Nanobody (VHH) variants against a DUF1048 domain-containing protein

The target is a DUF1048 domain-containing protein from Lactobacillaceae, possibly one domain of the full protein.

Target sequence: MKISWKKMREDKKWYRDYQAKEKELPETYQTAIKALDAYLMQFWGTDEFMNLLDDMLAIFQENASENVPINALVGDDPVAFADELLAQYQQATWMRKQQDKLRNAFKALKS

Starting nanobody, numbered sequentially along the chain shown: QVQLVESGGGLVQAGGSLRLSCAASGSNFITYMMGWYRQAPGKQRELVATIAFNDNTYYADSVKGRFTISRDNAKNTVYLQMNSLKPEDTAVYYCRHVGRVGGSVNAYWGQGTQVTVSS

Here is the predicted structure of the unmutated complex.
Amino acid sequence: MKISWKKMREDKKWYRDYQAKEKELPETYQTAIKALDAYLMQFWGTDEFMNLLDDMLAIFQENASENVPINALVGDDPVAFADELLAQYQQATWMRKQQDKLRNAFKALKS
Amino acid sequence: QVQLVESGGGLVQAGGSLRLSCAASGSNFITYMMGWYRQAPGKQRELVATIAFNDNTYYADSVKGRFTISRDNAKNTVYLQMNSLKPEDTAVYYCRHVGRVGGSVNAYWGQGTQVTVSS
Repeated sequence: MKISWKKMREDKKWYRDYQAKEKELPETYQTAIKALDAYLMQFWGTDEFMNLLDDMLAIFQENASENVPINALVGDDPVAFADELLAQYQQATWMRKQQDKLRNAFKALKS
Repeated sequence: QVQLVESGGGLVQAGGSLRLSCAASGSNFITYMMGWYRQAPGKQRELVATIAFNDNTYYADSVKGRFTISRDNAKNTVYLQMNSLKPEDTAVYYCRHVGRVGGSVNAYWGQGTQVTVSS
């Protein structure tokens, strides 16, 4: 299932649809979310990570629709903003996946 | 769902102060941003102040130095301290919450609280 042609097409479609929604944002928002995408995607562990990106996009859409400046949301440190989002989705990150893999290897040694 | 309960509006003389509160309630929700907007008769709703989950704040130029937004995370409540009030501040003030409830992010609005500043 992880390496099926059907799954690959679905992931590409999801990403294309996600990017199409980003293009509807104001230019300052588009610049910000594209930079955040580049940072956040390095942490992709499981498909649930799509929920992080979808939620970030929804936050951006809600704020753009009410003319909130991008800096009111992100502030002076975009890494701090991104890391706080990552904290909400720790289970879906690549790092958590590696941590669980290590823990599980040691559980087999204790049996 | 999130419900927003606003309080603290009223009538005040120019130069006076008011403190607005907006308490968010509901089950299993996460707050990403809260803020205050206002709408005077015959005008479009305008942003007044926001506070994000990382404590970043923003103020409209017309209120900088006079208004202060703050929050109490334990109570899921945001406050707007309004000092040196002017007749131009007269409006209905609305609280807005952007957050995650269940499986999705949404925005919620309060019903508004009237602030009237007499000259």

Structures and outcomes on this page are all computed, not measured: each reported effect rests on how a structure prediction model scored the interface.

The first mutant carried Met33→Leu/Arg100→Tyr. Set against the template, here the starting nanobody, it was predicted to be a weaker binder of the target. Met33, in CDR1, had sat against the target's Ala72 and Leu73; Leu33 kept Leu73 and exchanged Ala72 for Val68. Arg100, in CDR3, had formed a salt bridge with the target's Asp55, whereas Tyr100 only lay against that residue. The lost charge pairing probably mattered, though the two mutations were not separated. The template stayed unchanged.

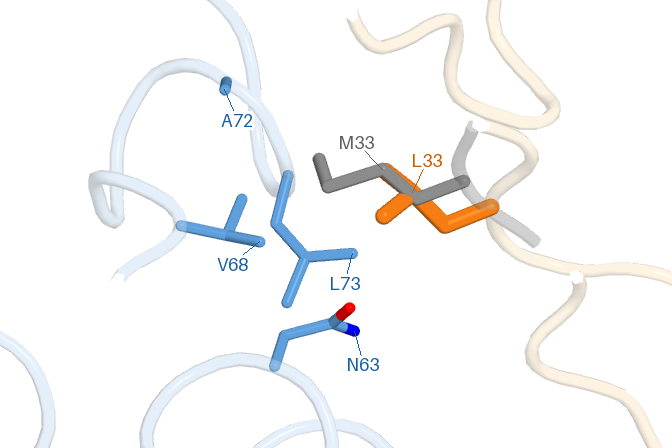
Met33→Leu, with the old side chain in gray, the new one in orange and the target's residues, including Val68, Ala72 and Leu73, in blue. Here and below, any dashes link polar atoms that lie close in one sampled model; the text goes by what most predictions agree on, which may be fewer bonds.

Next came Tyr58→Lys/Arg96→Glu. Predicted affinity for the target after this pair was greatly reduced. In the template, Tyr58 of CDR2 rested on the target's Pro69 and Ala72, while Arg96 of CDR3 paired with Glu62 through a salt bridge and a hydrogen bond to its backbone, and also lay against Glu66. The mutant had no reliably modelled placement, so its own contacts cannot be read. Glu96 would put a negative charge where the target already has two, a likely source of repulsion. Neither mutation was kept.

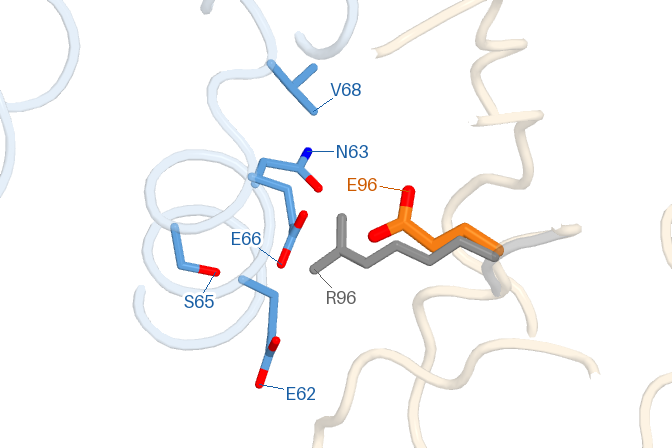
Arg96→Glu laid onto the earlier design's pose, near the target's Glu62, Asn63 and Glu66.

The following mutant combined Tyr32→Asp/Tyr58→Arg. As a variant of the template, it was predicted to be a far weaker binder of the target. Tyr32, in CDR1, had packed against the target's Ile59, and Tyr58 against Pro69 and Ala72. Again the model gave no dependable pose for the mutant. Both mutations replaced an aromatic ring with a charged side chain beside largely nonpolar target residues, which probably cost favorable packing, but the pair does not show which one did more harm. The template was left as it was.

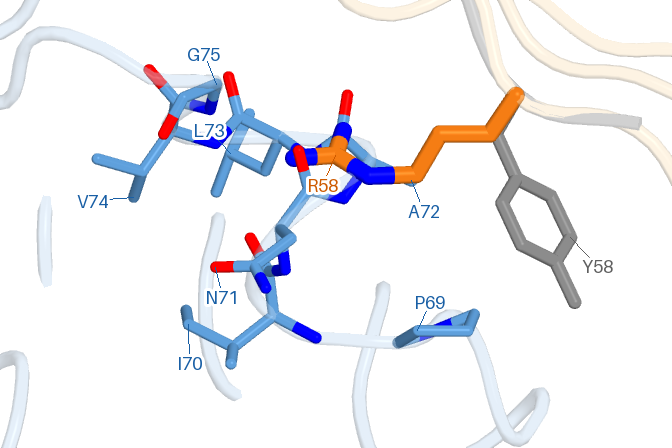
Tyr58→Arg laid onto the earlier design's pose, with the target's Pro69, Asn71 and Ala72 among the residues drawn.

Consider Ala52→Ile/Val105→Ile. Relative to the template, the predicted affinity of this binder for the target was raised. Ala52, in CDR2, had touched the target's Leu73; the larger Ile52 reached both Leu73 and Phe81. In CDR3, Val105 had packed on Asp55, Ala58 and Ile59, and Ile105 kept the first two. Asn56 lost its hydrogen bonds to the backbone of the target's Asn71 and Ala72, yet the overall prediction still improved. Extra nonpolar surface at position 52 is a plausible reason, although the mutations came together. Ile52 and Ile105 both entered the template.

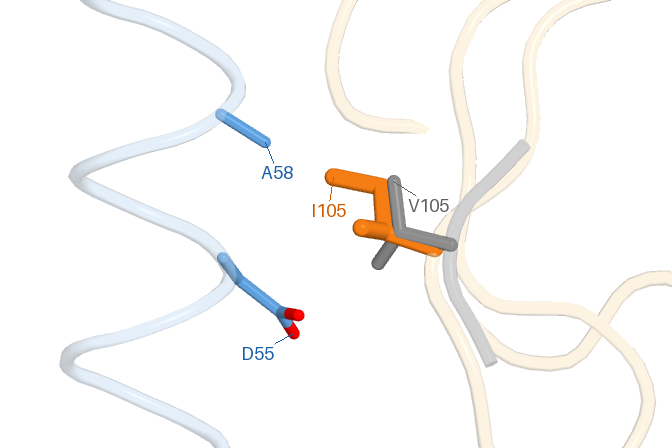
Val105→Ile, with the old binder laid onto the new pose, beside the target's Asp55 and Ala58.

Asn56→Pro/Tyr58→Phe came next, both in CDR2. The likely effect of this pair was that binding got much weaker, according to the prediction. In the current template, the Asn56 side chain hydrogen-bonded to the backbone of the target's Leu73 and Val74; Pro56 made no lasting contact. Tyr58 had covered Val68, Pro69 and Ala72, but Phe58 kept only Ala72. New hydrogen bonds from Thr50 and Thr57 to the backbone of Ala72 did not make up the difference. Proline has no side-chain group for hydrogen bonding, which may explain part of the loss. The template did not change.

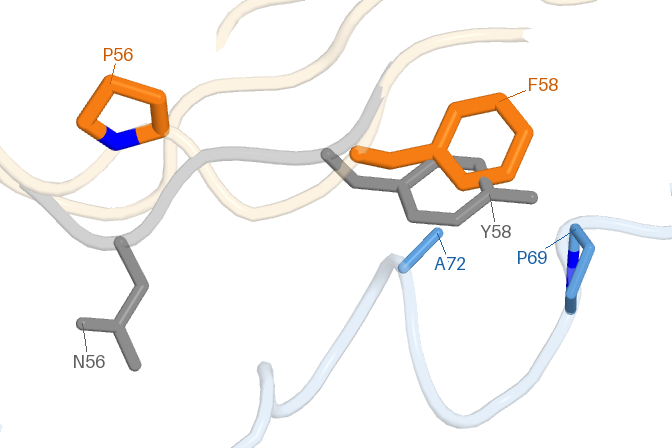
Asn56→Pro/Tyr58→Phe, with the old binder laid onto the new pose, near the target's Pro69 and Ala72.

Two CDR3 mutations followed, Arg100→Lys/Gly103→Ser. With both in place, the binder's affinity for the target was predicted to rise. Arg100 had formed a salt bridge with the target's Asp55 and packed on Asn51. Lys100 kept the salt bridge, gave up Asn51 and added a hydrogen bond to Tyr89. Gly103 had no lasting target contact, and Ser103 came only marginally close to Asp55. Keeping a positive charge opposite Asp55 fits the result, but the gain cannot be assigned to either mutation alone. Lys100 and Ser103 joined Ile52 and Ile105 in the template.

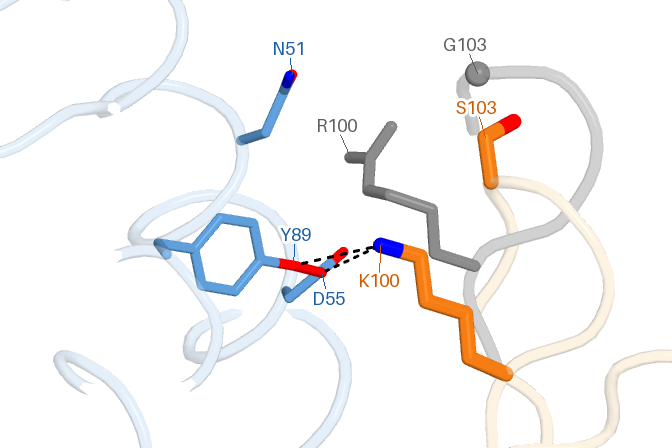
Arg100→Lys/Gly103→Ser, with the target's Asn51, Asp55 and Tyr89.

The Asn56→Ser/Ile105→Val mutant, set against the template, was predicted to be a stronger binder of the target. Asn56 had packed on the target's Gly75 and hydrogen-bonded to the backbone of Asp76, while the smaller Ser56 made only faint contact with both. Val105, a return to the starting residue, touched the same Asp55, Ala58 and Ile59 as Ile105. The contacts do not account for the improvement: one set shrank and the other stayed the same. Both mutations were carried forward, so the template now held Ile52, Ser56, Lys100, Ser103 and Val105.

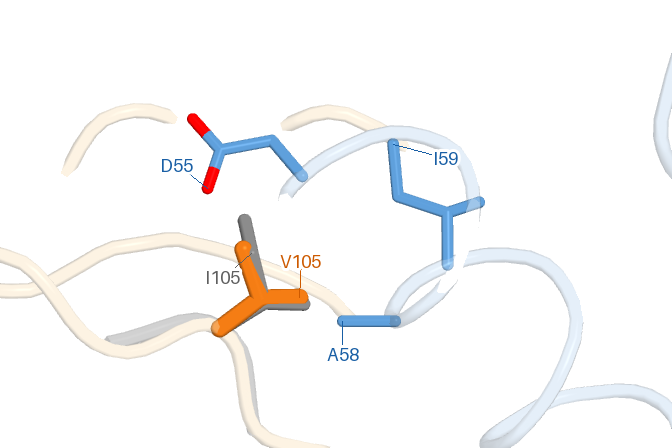
Ile105→Val beside the target's Asp55, Ala58 and Ile59.

In the next mutant, Arg96→Thr/Val105→Arg, predicted affinity for the target was greatly reduced. Arg96 had hydrogen-bonded to the backbone of the target's Glu62 and to Asn63, and had packed on Glu66. Val105 had packed on Asp55, Ala58 and Ile59. The model offered no trustworthy pose for the mutant. Thr96 is shorter and uncharged, so it probably could not replace arginine beside the two glutamates; how much Arg105 added to the damage is unknown. Neither mutation was retained.

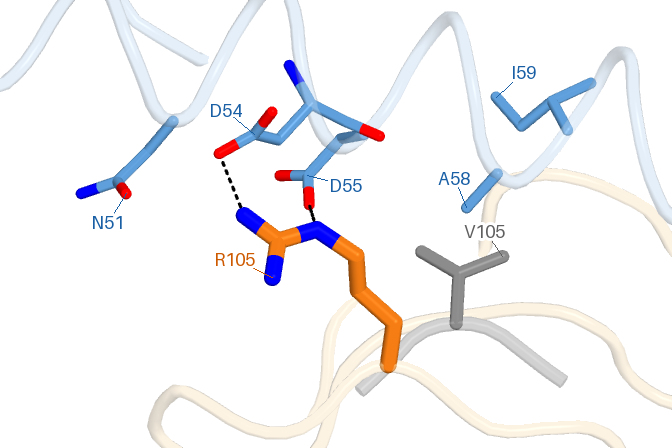
Val105→Arg, with the target's Asp55, Ala58 and Ile59 among the residues drawn.

Tyr32→Phe/Asn54→Ser paired a CDR1 mutation with one in CDR2. As a variant of the template, it was predicted to be about as effective a binder of the target. Tyr32 had packed on the target's Ile59 and hydrogen-bonded to Tyr89; Phe32 kept the packing but lost the hydrogen bond. Asn54 had been at the fringe of Ala80, Phe81 and Glu84, and Ser54 settled against Ala80. Ser56 also gained a hydrogen bond to the backbone of Asp76. The retained aromatic ring may explain why losing the hydroxyl cost so little. The template stood.

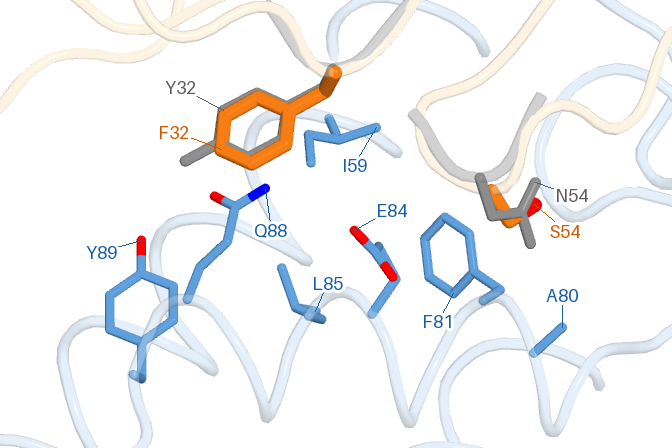
Tyr32→Phe/Asn54→Ser, with the target's Ile59, Ala80 and Tyr89 among the residues drawn.

Consider Asn54→Ser/Asn106→Gly. Relative to the template, the predicted affinity of this binder for the target was neither clearly raised nor lowered. Ser54 again moved from the fringe of the target's Ala80, Phe81 and Glu84 into packing on Ala80, and Ser56 again gained its hydrogen bond to the backbone of Asp76. In CDR3, both Asn106 and Gly106 only grazed Glu62. With so little contact at stake there, a small effect is unsurprising. The template remained in place.

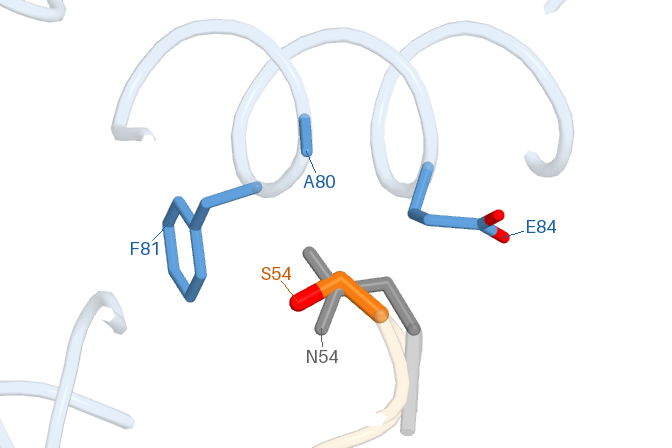
Asn54→Ser near the target's Ala80, Phe81 and Glu84.

For Tyr32→Phe/Ser104→Arg, the likely effect was that binding got neither stronger nor weaker, as far as the prediction could tell. Phe32 held the packing on the target's Ile59 without the hydrogen bond to Tyr89. In CDR3, neither Ser104 nor Arg104 made a lasting target contact, so the added positive charge had no evident partner. The template was not altered.

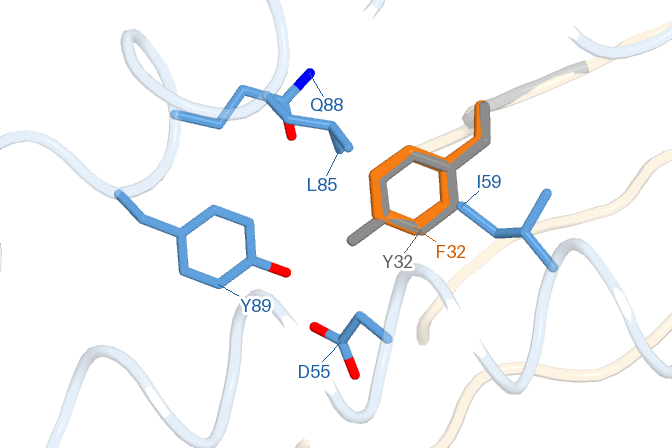
Tyr32→Phe, with the target's Ile59, Gln88 and Tyr89 among the residues drawn.

Another mutant carried Met34→Gln/Asn54→Ser. With this pair, the binder's affinity for the target was expected to hold about steady. Met34, in CDR1, had no lasting target contact, and neither did Gln34. Ser54 packed on the target's Ala80, with Ser56 again hydrogen-bonded to the backbone of Asp76. The small gains around CDR2 did not translate into a clear predicted benefit. The template kept Met34 and Asn54.

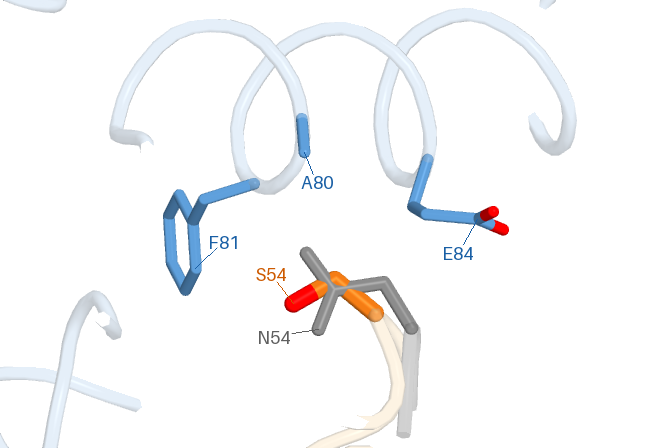
Asn54→Ser near the target's Ala80, Phe81 and Glu84.

The Tyr32→Phe/Asn106→Gly mutant, set against the template, was predicted to be a roughly equivalent binder of the target. Phe32 stayed packed on the target's Ile59 and lost the hydrogen bond to Tyr89, while position 106 made only slight contact with Glu62 before and after. This agrees with the idea that the ring at position 32 contributes more than its hydroxyl. The template was unchanged.

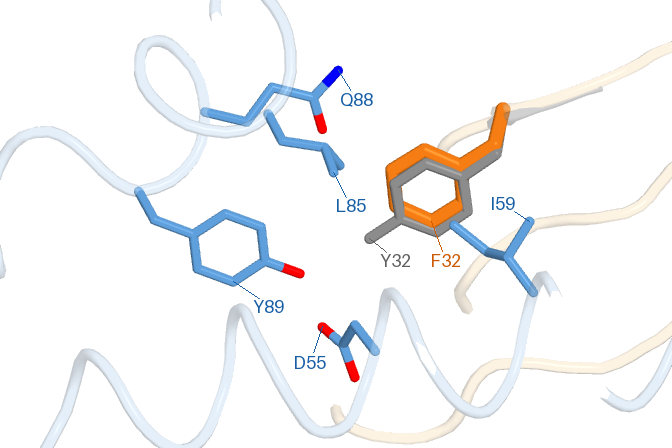
Tyr32→Phe, with the target's Ile59, Gln88 and Tyr89 among the residues drawn.

Phe53→Asp/Asn54→Ile placed two mutations side by side in CDR2. Predicted affinity for the target afterward was greatly reduced. Phe53 had packed on the target's Phe81, Glu84 and Leu85. Asp53 touched only Glu84, a residue of like charge, while Ile54 packed on Ala80. Ile52 also lost its contact with Val74. Swapping a large aromatic side chain for a small acid beside Glu84 probably brought repulsion as well as lost packing, though Ile54 was not tested separately. Both mutations were dropped.

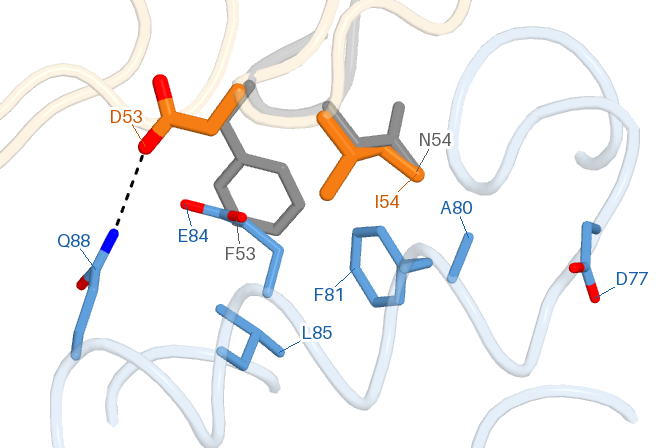
Phe53→Asp/Asn54→Ile, with the target's Ala80, Phe81, Glu84 and Leu85 among the residues drawn.

Met33→Leu/Tyr58→Pro was tried next. As a variant of the template, it was predicted to be a far weaker binder of the target. Met33 had by now shifted to pack on the target's Asn63, and Tyr58 covered Pro69, Asn71 and Ala72. No credible pose emerged for the mutant. Proline lacks the aromatic ring of Tyr58, a plausible cause of lost packing, but Leu33 may also have contributed. The template stayed the same.

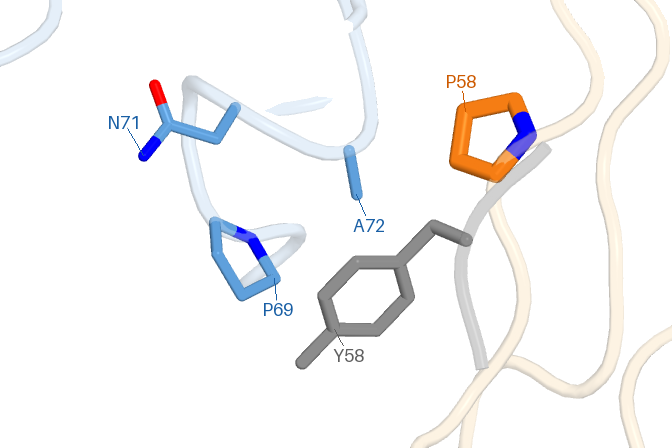
Tyr58→Pro beside the target's Pro69, Asn71 and Ala72.

Consider Arg96→His/Lys100→Leu, both in CDR3. Relative to the template, the predicted affinity of this binder for the target was strongly lowered. Arg96 had hydrogen-bonded to Asn63 and the backbone of Glu62 on the target and packed on Glu66; His96 merely brushed Asn63. Lys100 had a salt bridge with Asp55, and Leu100 was left with marginal contact there. New contacts from Tyr37, Thr50 and Val98 did not compensate. Loss of positive charge facing an acidic part of the target is the likely reason. Arg96 and Lys100 were retained.

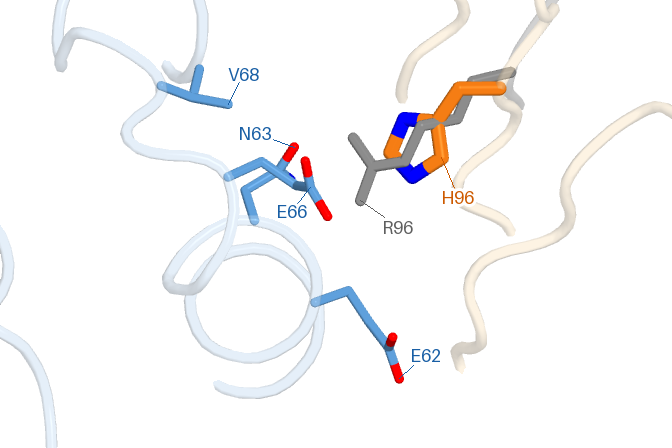
Arg96→His, with the target's Glu62, Asn63 and Glu66 among the residues drawn.

With Thr50→Val/Phe53→Tyr, the likely effect was that binding got weaker, by the model's prediction. Position 50, in CDR2, had only slight contact with the target's Ala72 before and after. Tyr53 gained hydrogen bonds to the backbone of Ala80 and Phe81 and kept packing on Phe81 and Glu84, but lost Leu85. Ile52 lost Val74 and Tyr58 lost Asn71. The added hydroxyl may suit this partly nonpolar site less well than phenylalanine does. The template kept Thr50 and Phe53.

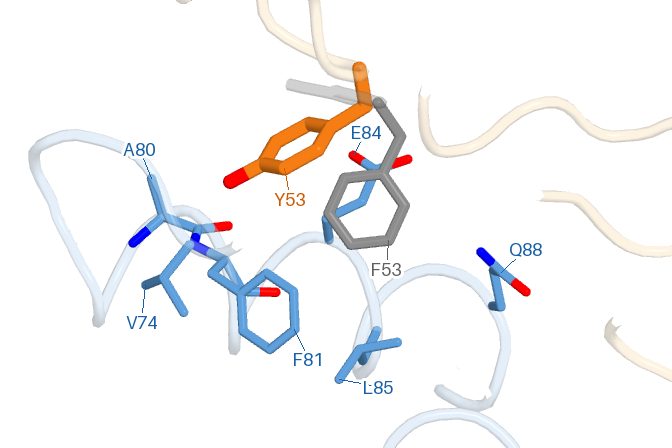
Phe53→Tyr, with the target's Ala80, Phe81, Glu84 and Leu85 among the residues drawn.

The best design overall was therefore the mutant that introduced Ser56 and Val105. It differs from the starting nanobody by Ala52→Ile, Asn56→Ser, Arg100→Lys and Gly103→Ser, and is predicted to bind far more strongly than the start.

Best design: QVQLVESGGGLVQAGGSLRLSCAASGSNFITYMMGWYRQAPGKQRELVATIIFNDSTYYADSVKGRFTISRDNAKNTVYLQMNSLKPEDTAVYYCRHVGKVGSSVNAYWGQGTQVTVSS

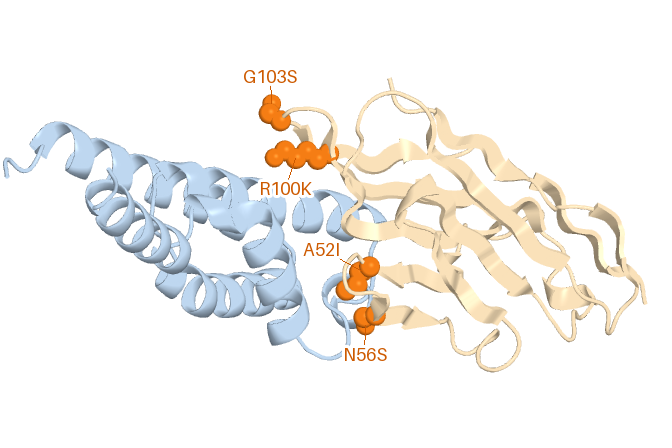
The whole final complex, with the target in pale blue, the binder in pale orange and the side chains that differ from the start as orange spheres.

What this target wants from a binder, as far as the predictions go, is positive charge in CDR3 and nonpolar or aromatic packing around it. Position 96 favors arginine, facing the target's Glu62, Asn63 and Glu66; every mutant with Glu, Thr or His there fared much worse, always alongside a second mutation. Position 100 favors a positive charge opposite Asp55: Lys was accepted, while Tyr and Leu appeared in weaker mutants. At position 105, Val and Ile both suit the patch around Ala58 and Ile59, and Arg is best avoided.

In CDR2, Phe53 is favored against Phe81, Glu84 and Leu85, with acidic Asp a particularly poor prospect. Tyr58 is worth keeping over Pro69 and Ala72, since Lys, Arg, Phe and Pro all appeared in much weaker mutants. Ile52 adds nonpolar contact, and Ser56 is tolerated where Pro looks risky, though these readings also come from paired mutations. In CDR1, an aromatic ring at position 32 is favored beside Ile59; Tyr and Phe look interchangeable, while Asp is a doubtful choice. Met33 is the safer option over Leu, on weaker evidence. Positions 34, 54, 104 and 106 offered little to gain from the changes tried, apart from Ile54, whose effect cannot be separated from that of Asp53.